Client: The target is a bacterial DinB family protein: MIDKQMVLDSMLKEIHAIRHLASKVPAGFESYRPGEKQRSMIELLRYLTYCGISGLKAGLSGNWDIGKSLAEGAAKLSLAEIPAALDRQASELKGLFAAIAPDDLSKKMIQRPGQEALPLGRFILDSGFKYLPSYKMQLFLYLKQSGQQSLNSSNLWRGEDPKPN

The starting binder is a nanobody, numbered sequentially along its chain: QVQLVESGGGLVQAGDSLRLSCAASGRNSGLTVMGWFRQAPGKERERVASISLTDGETDYADSVKGRFTISRDNAKRTLYLQMNTLKPEDTAVYYCAAMLSGSRFYWGQGTQVTVSS

Here is the predicted structure of the unmutated complex.
């Protein structure tokens, strides 16, 4: 049985590392796009500010239009505003998880329109947690592809600069 | 399309200075960044310095801060890299790069810089 605090702590660690990687984007590079049909750097960063919490808010409230509102709210964020927006997602995640009763992970059922219902614990993993490491990796690769070859697993996993050897 | 031609590379001794130039031609609209990248043998191409064409902000790799200066002459459409206090580890092929908004980089052919001890 997965403990809700373990999942929250993992999500918060991902957001910490994302925040660190966001600090590595040089001026002007927010418009970088590795391919025509891929998000730009800033579009990816905007998505990262809400991708971990969007599905959870929708599922817990029953309002499946929340994702559109979050996307609209993030659409005007500048590069400089991304760190504060990541901090807001982290804070709101703490509040959401605090409101989950001990038995809800296995007993409460969440149904996304057009899909089968899932226990909340599974829903949190499938529609919340998984987005953070997935799009964090995309951000890491964008940074390396745009020329920051010194970034490594310390940046990606721990959210800190590599130690000199 | 954007065309970039580097010049000014060569063989120098540690401690020397060198100035690279990059002449840009072709499409000018929509450019957001210009920069210098380098690739040493056996290593990936890395960003050395960049300048935002929107607001003129510059950014430098930590390994070159305080020694290298990027600048641009808009009238001549020329990007420069002033390289002072050169070290053997600065030895690389140096590439000029330009980025259009929402796009990948366009690259020059590169100019060799070799720093001997």
């Amino acid at each position: 049985m997965i403990d809700k605090q373990m999942v929250l702590d993992s999500m918060l660690k991902e957001i910490h590392a994302i925040r660190h990687l966001a600090s590595k984007v040089p001026a002007g590079f927010e418009s970088y796009r590795p391919g025509e049909k891929q998000r730009s750097m800033i579009e990816l960063l905007r998505y990262l500010t809400y991708c971990g919490i969007s599905g959870l808010k929708a599922g817990l409230s029953g309002n499946w239009d929340i994702g559109k509102s979050l996307a609209e709210g993030a659409a005007k964020l500048s590069l400089a505003e991304i760190p504060a927006a990541l901090d807001r997602q982290a804070s709101e995640l703490k509040g959401l998880f605090a409101a989950i009763a001990p038995d809800d992970l296995s007993k409460k059922m969440i149904q996304r329109p057009g899909q089968e219902a899932l226990p909340l614990g599974r829903f949190i993993l499938d529609s919340g947690f998984k987005y953070l490491p997935s799009y964090k990796m995309q951000l890491f690769l964008y940074l390396k592809q745009s020329g920051q070859q010194s970034l490594n697993s310390s940046n990606l996993w721990r959210g800190e600069d590599p130690k000199p050897n | 399309q954007v065309q970039l031609v580097e010049s000014g590379g060569g063989l120098v001794q540690a401690g020397d200075s060198l100035r690279l130039s990059c002449a840009a031609s072709g499409r000018n609209s929509g450019l957001t960044v210009m920069g210098w990248f380098r690739q040493a043998p056996g290593k990936e191409r890395e960003r050395v310095a960049s300048i935002s064409l929107t607001d003129g902000e510059t950014d430098y790799a930590d390994s070159v801060k305080g020694r290298f200066t990027i600048s641009r002459d808009n009238a001549k459409r020329t990007l420069y890299l002033q390289m002072n206090t050169l070290k053997p580890e600065d030895t690389a092929v140096y590439y000029c790069a330009a980025m259009l908004s929402g796009s990948r980089f366009y690259w020059g052919q590169g100019t060799q810089v070799t720093v001997s001890s």

Where do they meet?

Consultant: The site covers target residues S23 to R33 and K144 to S150, mostly loop, along with L79 and D161. The binder's CDRs gather around the target's P26 to R33, while its framework lies against the target's G147 and Q149. Nothing here is assayed: all structures and effects on binding are model predictions.

Client: Is the binder's S50->D likely to gain or lose affinity?

Consultant: It is predicted to lose a great deal. S50, in CDR2, rests against the target's F29, and the variant has no reliable pose. A charge beside that aromatic ring is probably costly to bury. The starting design remains the current lead.

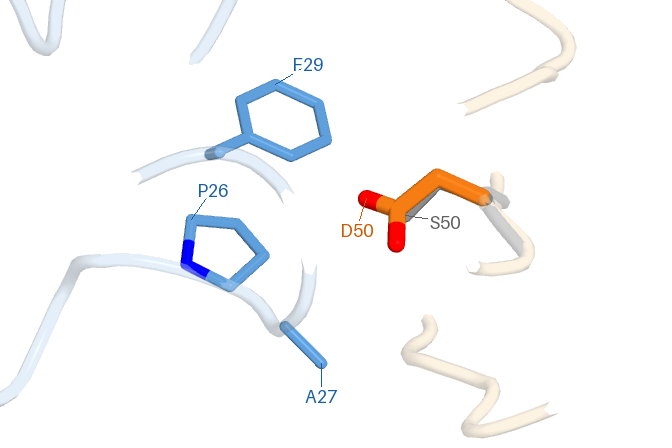
S50->D laid onto the earlier design's pose near target P26, A27 and F29, with the old side chain gray, the new one orange and target residues blue. Throughout, dashed lines are the polar contacts of just the one model drawn; only those that persist from model to model count as bonds in the text.

Client: Would S103->R in CDR3 change binding?

Consultant: Essentially no change is predicted. S103 makes a backbone-to-backbone hydrogen bond with the target's R33, whereas arginine only grazes the target's S31 and R33. The contacts don't explain why that loss costs so little. The current lead stays.

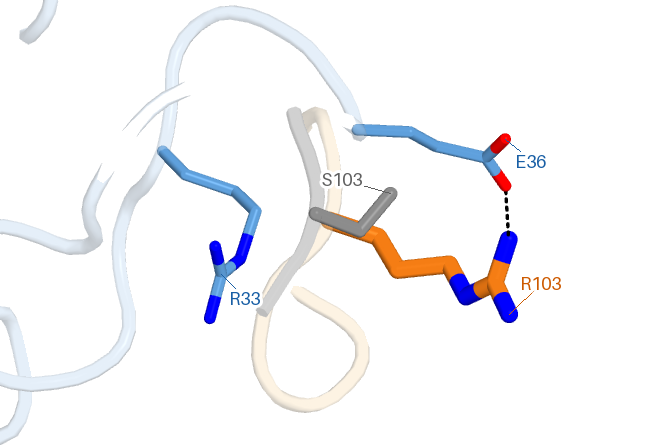
S103->R with target R33 and E36.

Client: Does G102->L next door retain, exceed or fall short of the current lead's binding?

Consultant: It falls far short in the prediction. The backbone of G102 hydrogen-bonds to the target's S31 and R33, and with leucine no dependable pose emerges. Glycine may allow a close approach or a backbone bend that a side chain obstructs.

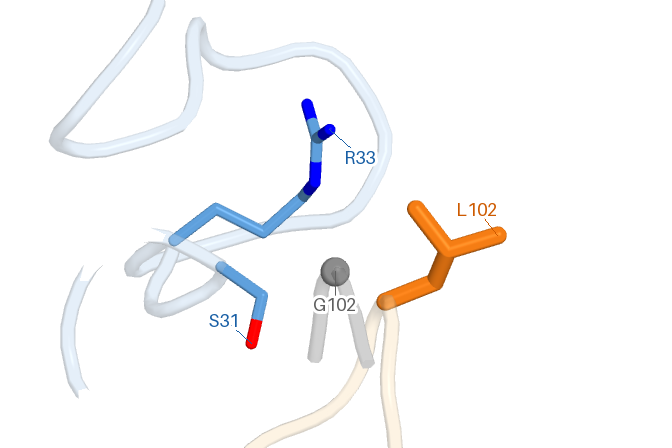
G102->L with target S31 and R33.

Client: Should G102->Y go into affinity maturation?

Consultant: No, it is predicted to undermine binding badly. Tyrosine lies against the target's R33, but glycine's backbone hydrogen bonds are gone. Side-chain packing seems a poor substitute for them.

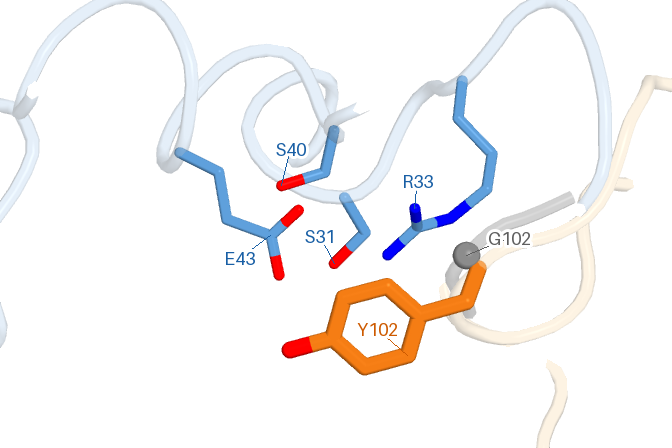
G102->Y with target S31, R33, S40 and E43.

Client: Is a variant with both G102->H and F105->N the better binder?

Consultant: No, it is predicted to be far worse, with no trustworthy pose. It gives up that same glycine, and puts a small polar group where CDR3's F105 touches the target's F29, Y32 and S146. Either replacement could be responsible, and this trial cannot separate them.

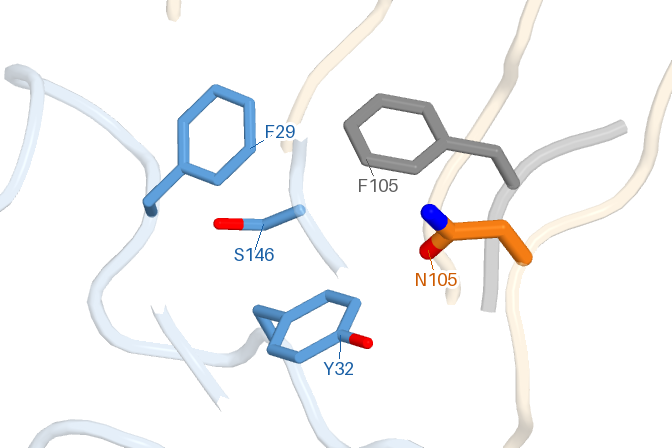
F105->N with target F29, Y32 and S146.

Client: Is S50->W likely to gain or lose affinity?

Consultant: A large loss is expected. Serine's contact with the target's F29 gives way to a complex that cannot be placed with confidence. Since both aspartate and tryptophan fare badly, I infer that this spot suits something small and uncharged.

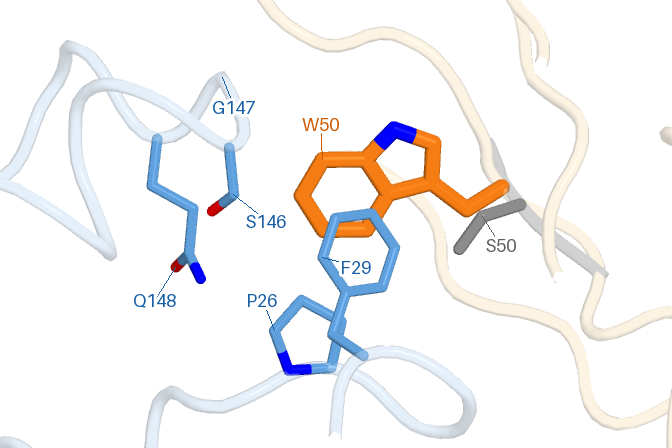
S50->W with target P26, F29, S146, G147 and Q148.

Client: Would E57->R in CDR2 make the binder hold on any differently?

Consultant: Yes, more strongly, by prediction. Both side chains lie against the target's A27, but the binder's D59 now gains a hydrogen bond to that residue's backbone. Removing a negative charge near D59 and the target's E30 may help the loop settle. This variant becomes the current lead.

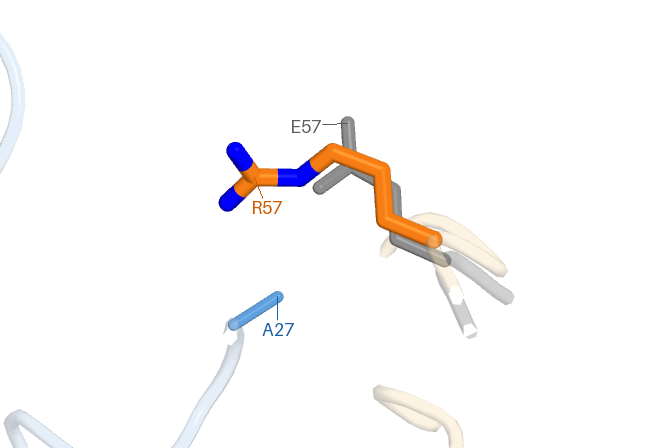
E57->R with target A27.

Client: How do V33->G and S103->G together compare with that?

Consultant: They exceed its predicted binding. In CDR1, V33 packs against the target's G28 and F29, while glycine instead makes a backbone-to-backbone hydrogen bond with G28. Position 103 keeps its backbone bond to the target's R33.

The surroundings rearrange too. The binder's T32 trades its hydrogen bond with target S31 for one to the G28 backbone, S50 bonds to the backbone of target A27, and F37 meets target F29. Binder R47 loses F29, and G102 loses its backbone bond with target S31. Less bulk may let CDR1 come closer, though neither replacement can be credited alone. Both enter the current lead.

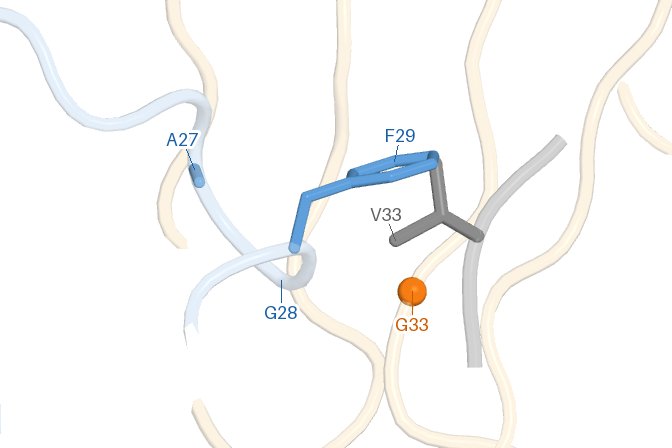
V33->G with target A27, G28 and F29.

Client: Should F105->L go into affinity maturation?

Consultant: Yes, it seems to boost predicted binding. Leucine keeps phenylalanine's contacts with the target's F29 and S146 but lets go of Y32. Meanwhile, framework residues R45 and R47 gain packing against the target's G147 and Q148, respectively. A smaller side chain that is still hydrophobic may let the framework sit closer. The current lead now includes it.

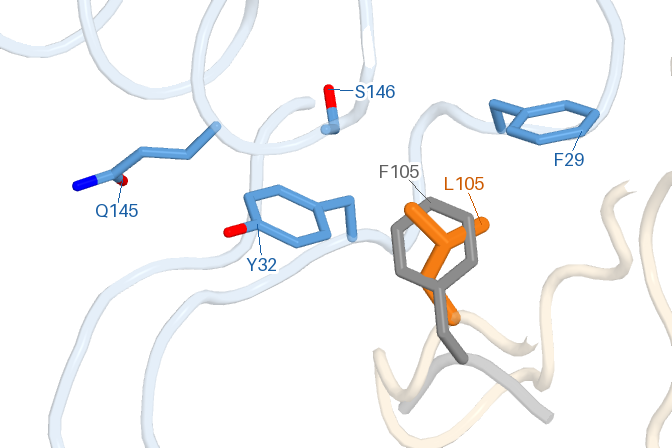
F105->L with target F29, Y32, Q145 and S146.

Client: Is A97->S, at the base of CDR3, the better binder?

Consultant: No, it is predicted to be comparable. Alanine and serine both touch the target's F29, so there seems to be room for a hydroxyl but no reward for it. The current lead keeps alanine.

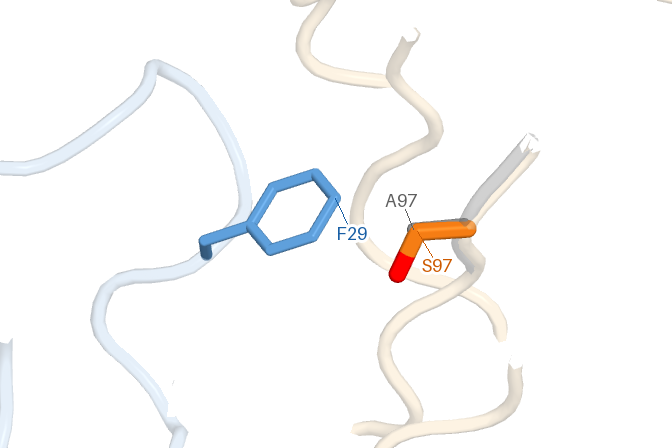
A97->S with target F29.

Client: Is D59->Q in CDR2 likely to gain or lose affinity?

Consultant: Likely neither; predicted affinity holds. Glutamine preserves the packing against the target's P26 and the hydrogen bond to the A27 backbone, and adds some packing on A27. That bond apparently needs a polar group, charged or not. D59 stays.

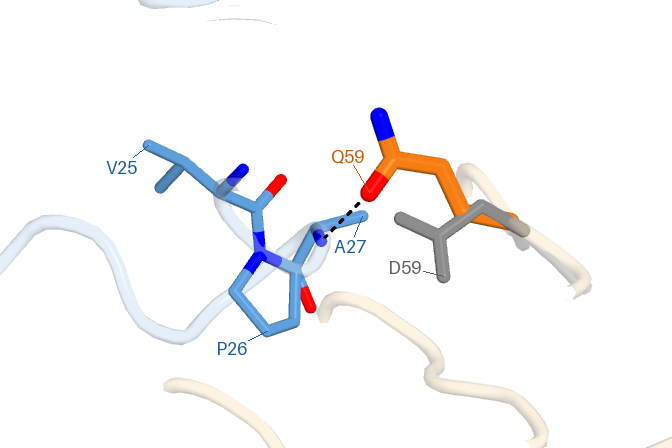
D59->Q with target V25, P26 and A27.

Client: Would G33->Y with G102->W alter binding?

Consultant: Yes, it is expected to be much weaker, and no credible pose is found. In the current lead, G33 bonds to the backbone of the target's G28, while G102 only brushes the target's R33. Large rings could crowd either spot, and tyrosine at 102 is already unfavorable alone, so the blame can't be assigned.

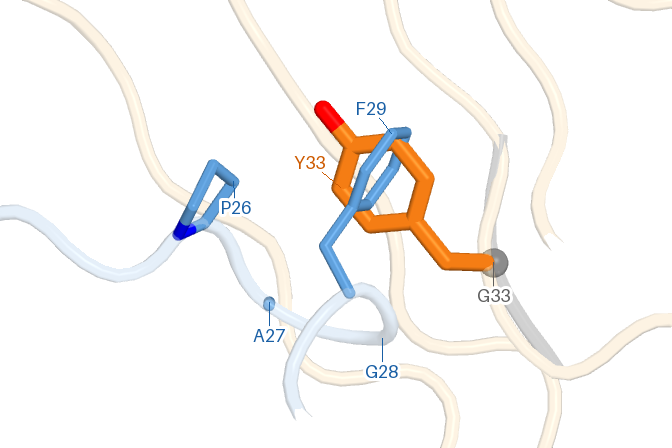
G33->Y laid onto the earlier design's pose, with target P26, A27, G28 and F29.

Client: Does I51->L in CDR2 retain, exceed or fall short of the current lead's binding?

Consultant: It retains it, in the model. Either residue hardly reaches the target's A27, so this conservative replacement probably changes little that the target encounters. It is not carried forward.

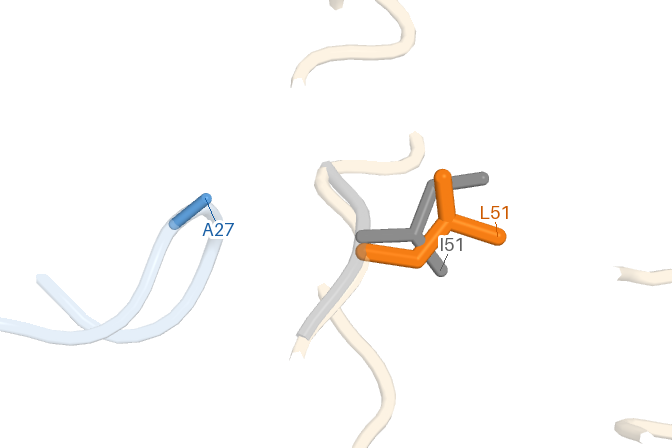
I51->L with target A27.

Client: Should M99->F in CDR3 go into affinity maturation?

Consultant: No, it appears to weaken predicted binding. Phenylalanine keeps methionine's contacts with the target's F29 and Y32 and adds S31. The binder's R57 gains a salt bridge to target E30, and R45 swaps packing on target G147 for a hydrogen bond to its backbone. However, binder residues F37 and S50 both lose contact with F29. The rigid ring may disturb the fit around F29, at a cost the new contacts don't repay.

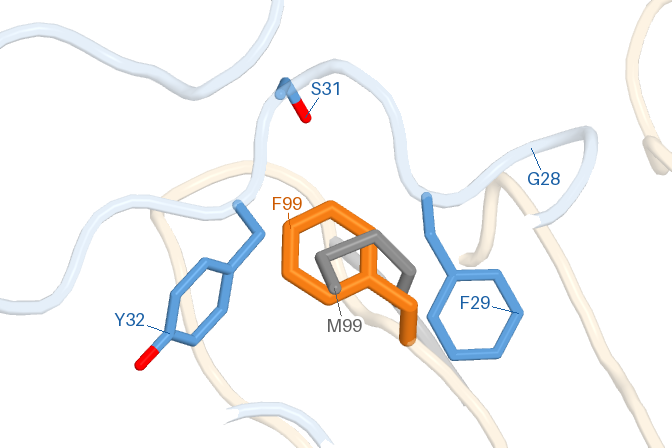
M99->F with target G28, F29, S31 and Y32.

Client: Is G33->H the better binder?

Consultant: No, it is predicted to be far worse. Glycine's backbone bond to the target's G28 gives way to an uncertain pose. With no other replacement present, this suggests that a bulky side chain at 33 is enough to disrupt the fit.

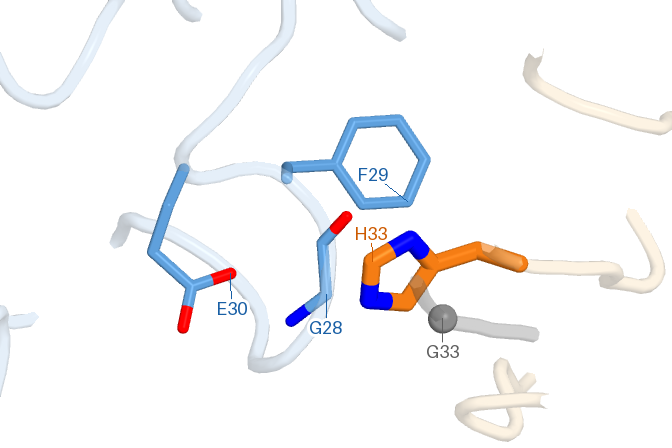
G33->H with target G28, F29 and E30.

Client: Is G35->P in CDR1 likely to gain or lose affinity?

Consultant: It is predicted to lose heavily. Glycine scarcely touches the target's F29, and proline does pack against it. The binder's R47 also gains packing and a backbone bond with target G147, while F37 moves from G147 to S146. But binder G33 loses its bond to target G28, and E44 loses target S150. Proline restricts the backbone and lacks an amide hydrogen, so it may distort the strand that positions G33.

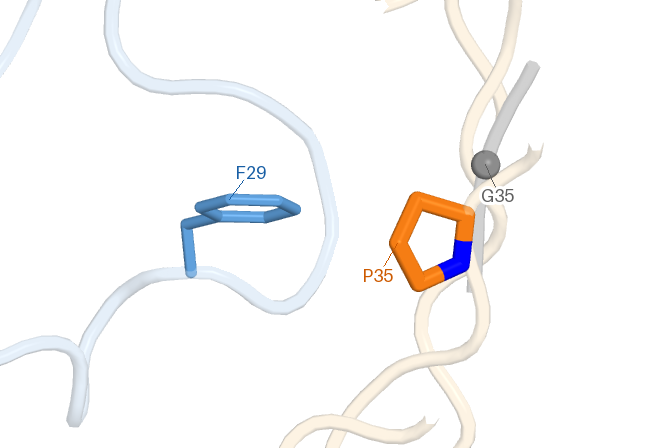
G35->P with target F29.

Client: Would G33->M leave binding any different?

Consultant: Yes, far weaker in the prediction. Methionine packs against the target's G28 and F29 in place of glycine's backbone bond, and the pose shifts. The binder's T32 loses its bond to G28, and R45 loses both its packing on target G147 and its backbone bond with Q149. Even a flexible side chain seems to push the partners out of register.

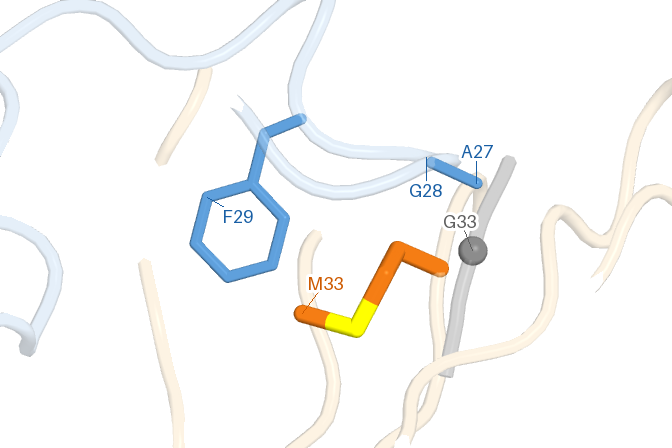
G33->M with target A27, G28 and F29.

Client: How do R57->L and L100->D together compare with the current lead?

Consultant: They retain its predicted binding. R57 only skims the target's A27 and L79, and leucine skims just A27. In CDR3, position 100 hydrogen-bonds to the target's S31 through its backbone, which either residue can do. Unless the two effects cancel, a positive charge at 57 is dispensable. Neither replacement is kept.

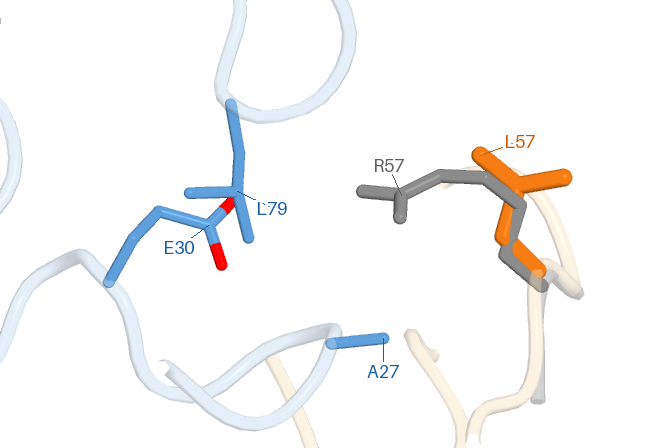
R57->L with target A27, E30 and L79.

Client: Which design is best overall?

Consultant: The one carrying V33->G, E57->R, S103->G and F105->L: QVQLVESGGGLVQAGDSLRLSCAASGRNSGLTGMGWFRQAPGKERERVASISLTDGRTDYADSVKGRFTISRDNAKRTLYLQMNTLKPEDTAVYYCAAMLSGGRLYWGQGTQVTVSS

It is predicted to bind far better than the starting design, and its interface is modelled with confidence.

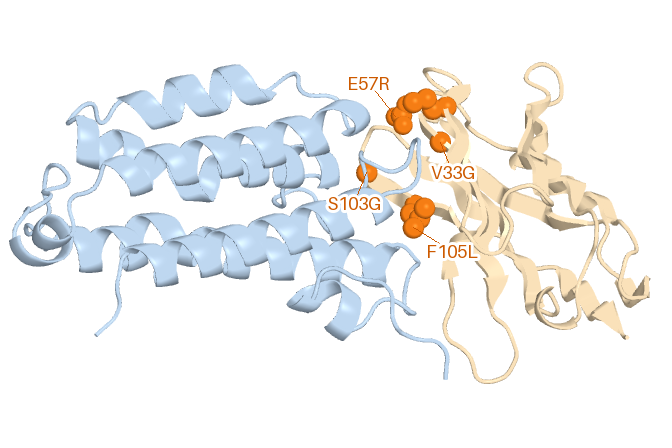
The whole final complex, with the target pale blue, the binder pale orange and side chains that differ from the start as orange spheres.

Client: What does this target want from a binder?

Consultant: The predictions favor a close fit around the target's F29, with hydrogen bonds to the exposed backbone nearby. Binder residues F37, S50, A97, M99 and L105 surround that ring. They favor small, uncharged serine at 50, alanine or serine at 97, methionine over phenylalanine at 99, and leucine over phenylalanine at 105.

Binder T32 and G33 bond to the backbone of target G28, and S50 and D59 to that of A27, with glutamine serving equally well at 59. The backbones of binder L100 and G103 hold target S31 and R33. Framework residues E44, R45, R47 and W107 cover the target's G147 to S150, though no trial varies them.

The predictions favor glycine at binder positions 33, 35 and 102, and arginine over glutamate at 57, while 51, 100 and 103 look more tolerant. They disfavor bulk at 33, 50 and 102, aspartate at 50 and proline at 35. Extra packing tends not to pay when it displaces backbone hydrogen bonds or the existing fit around the target's F29.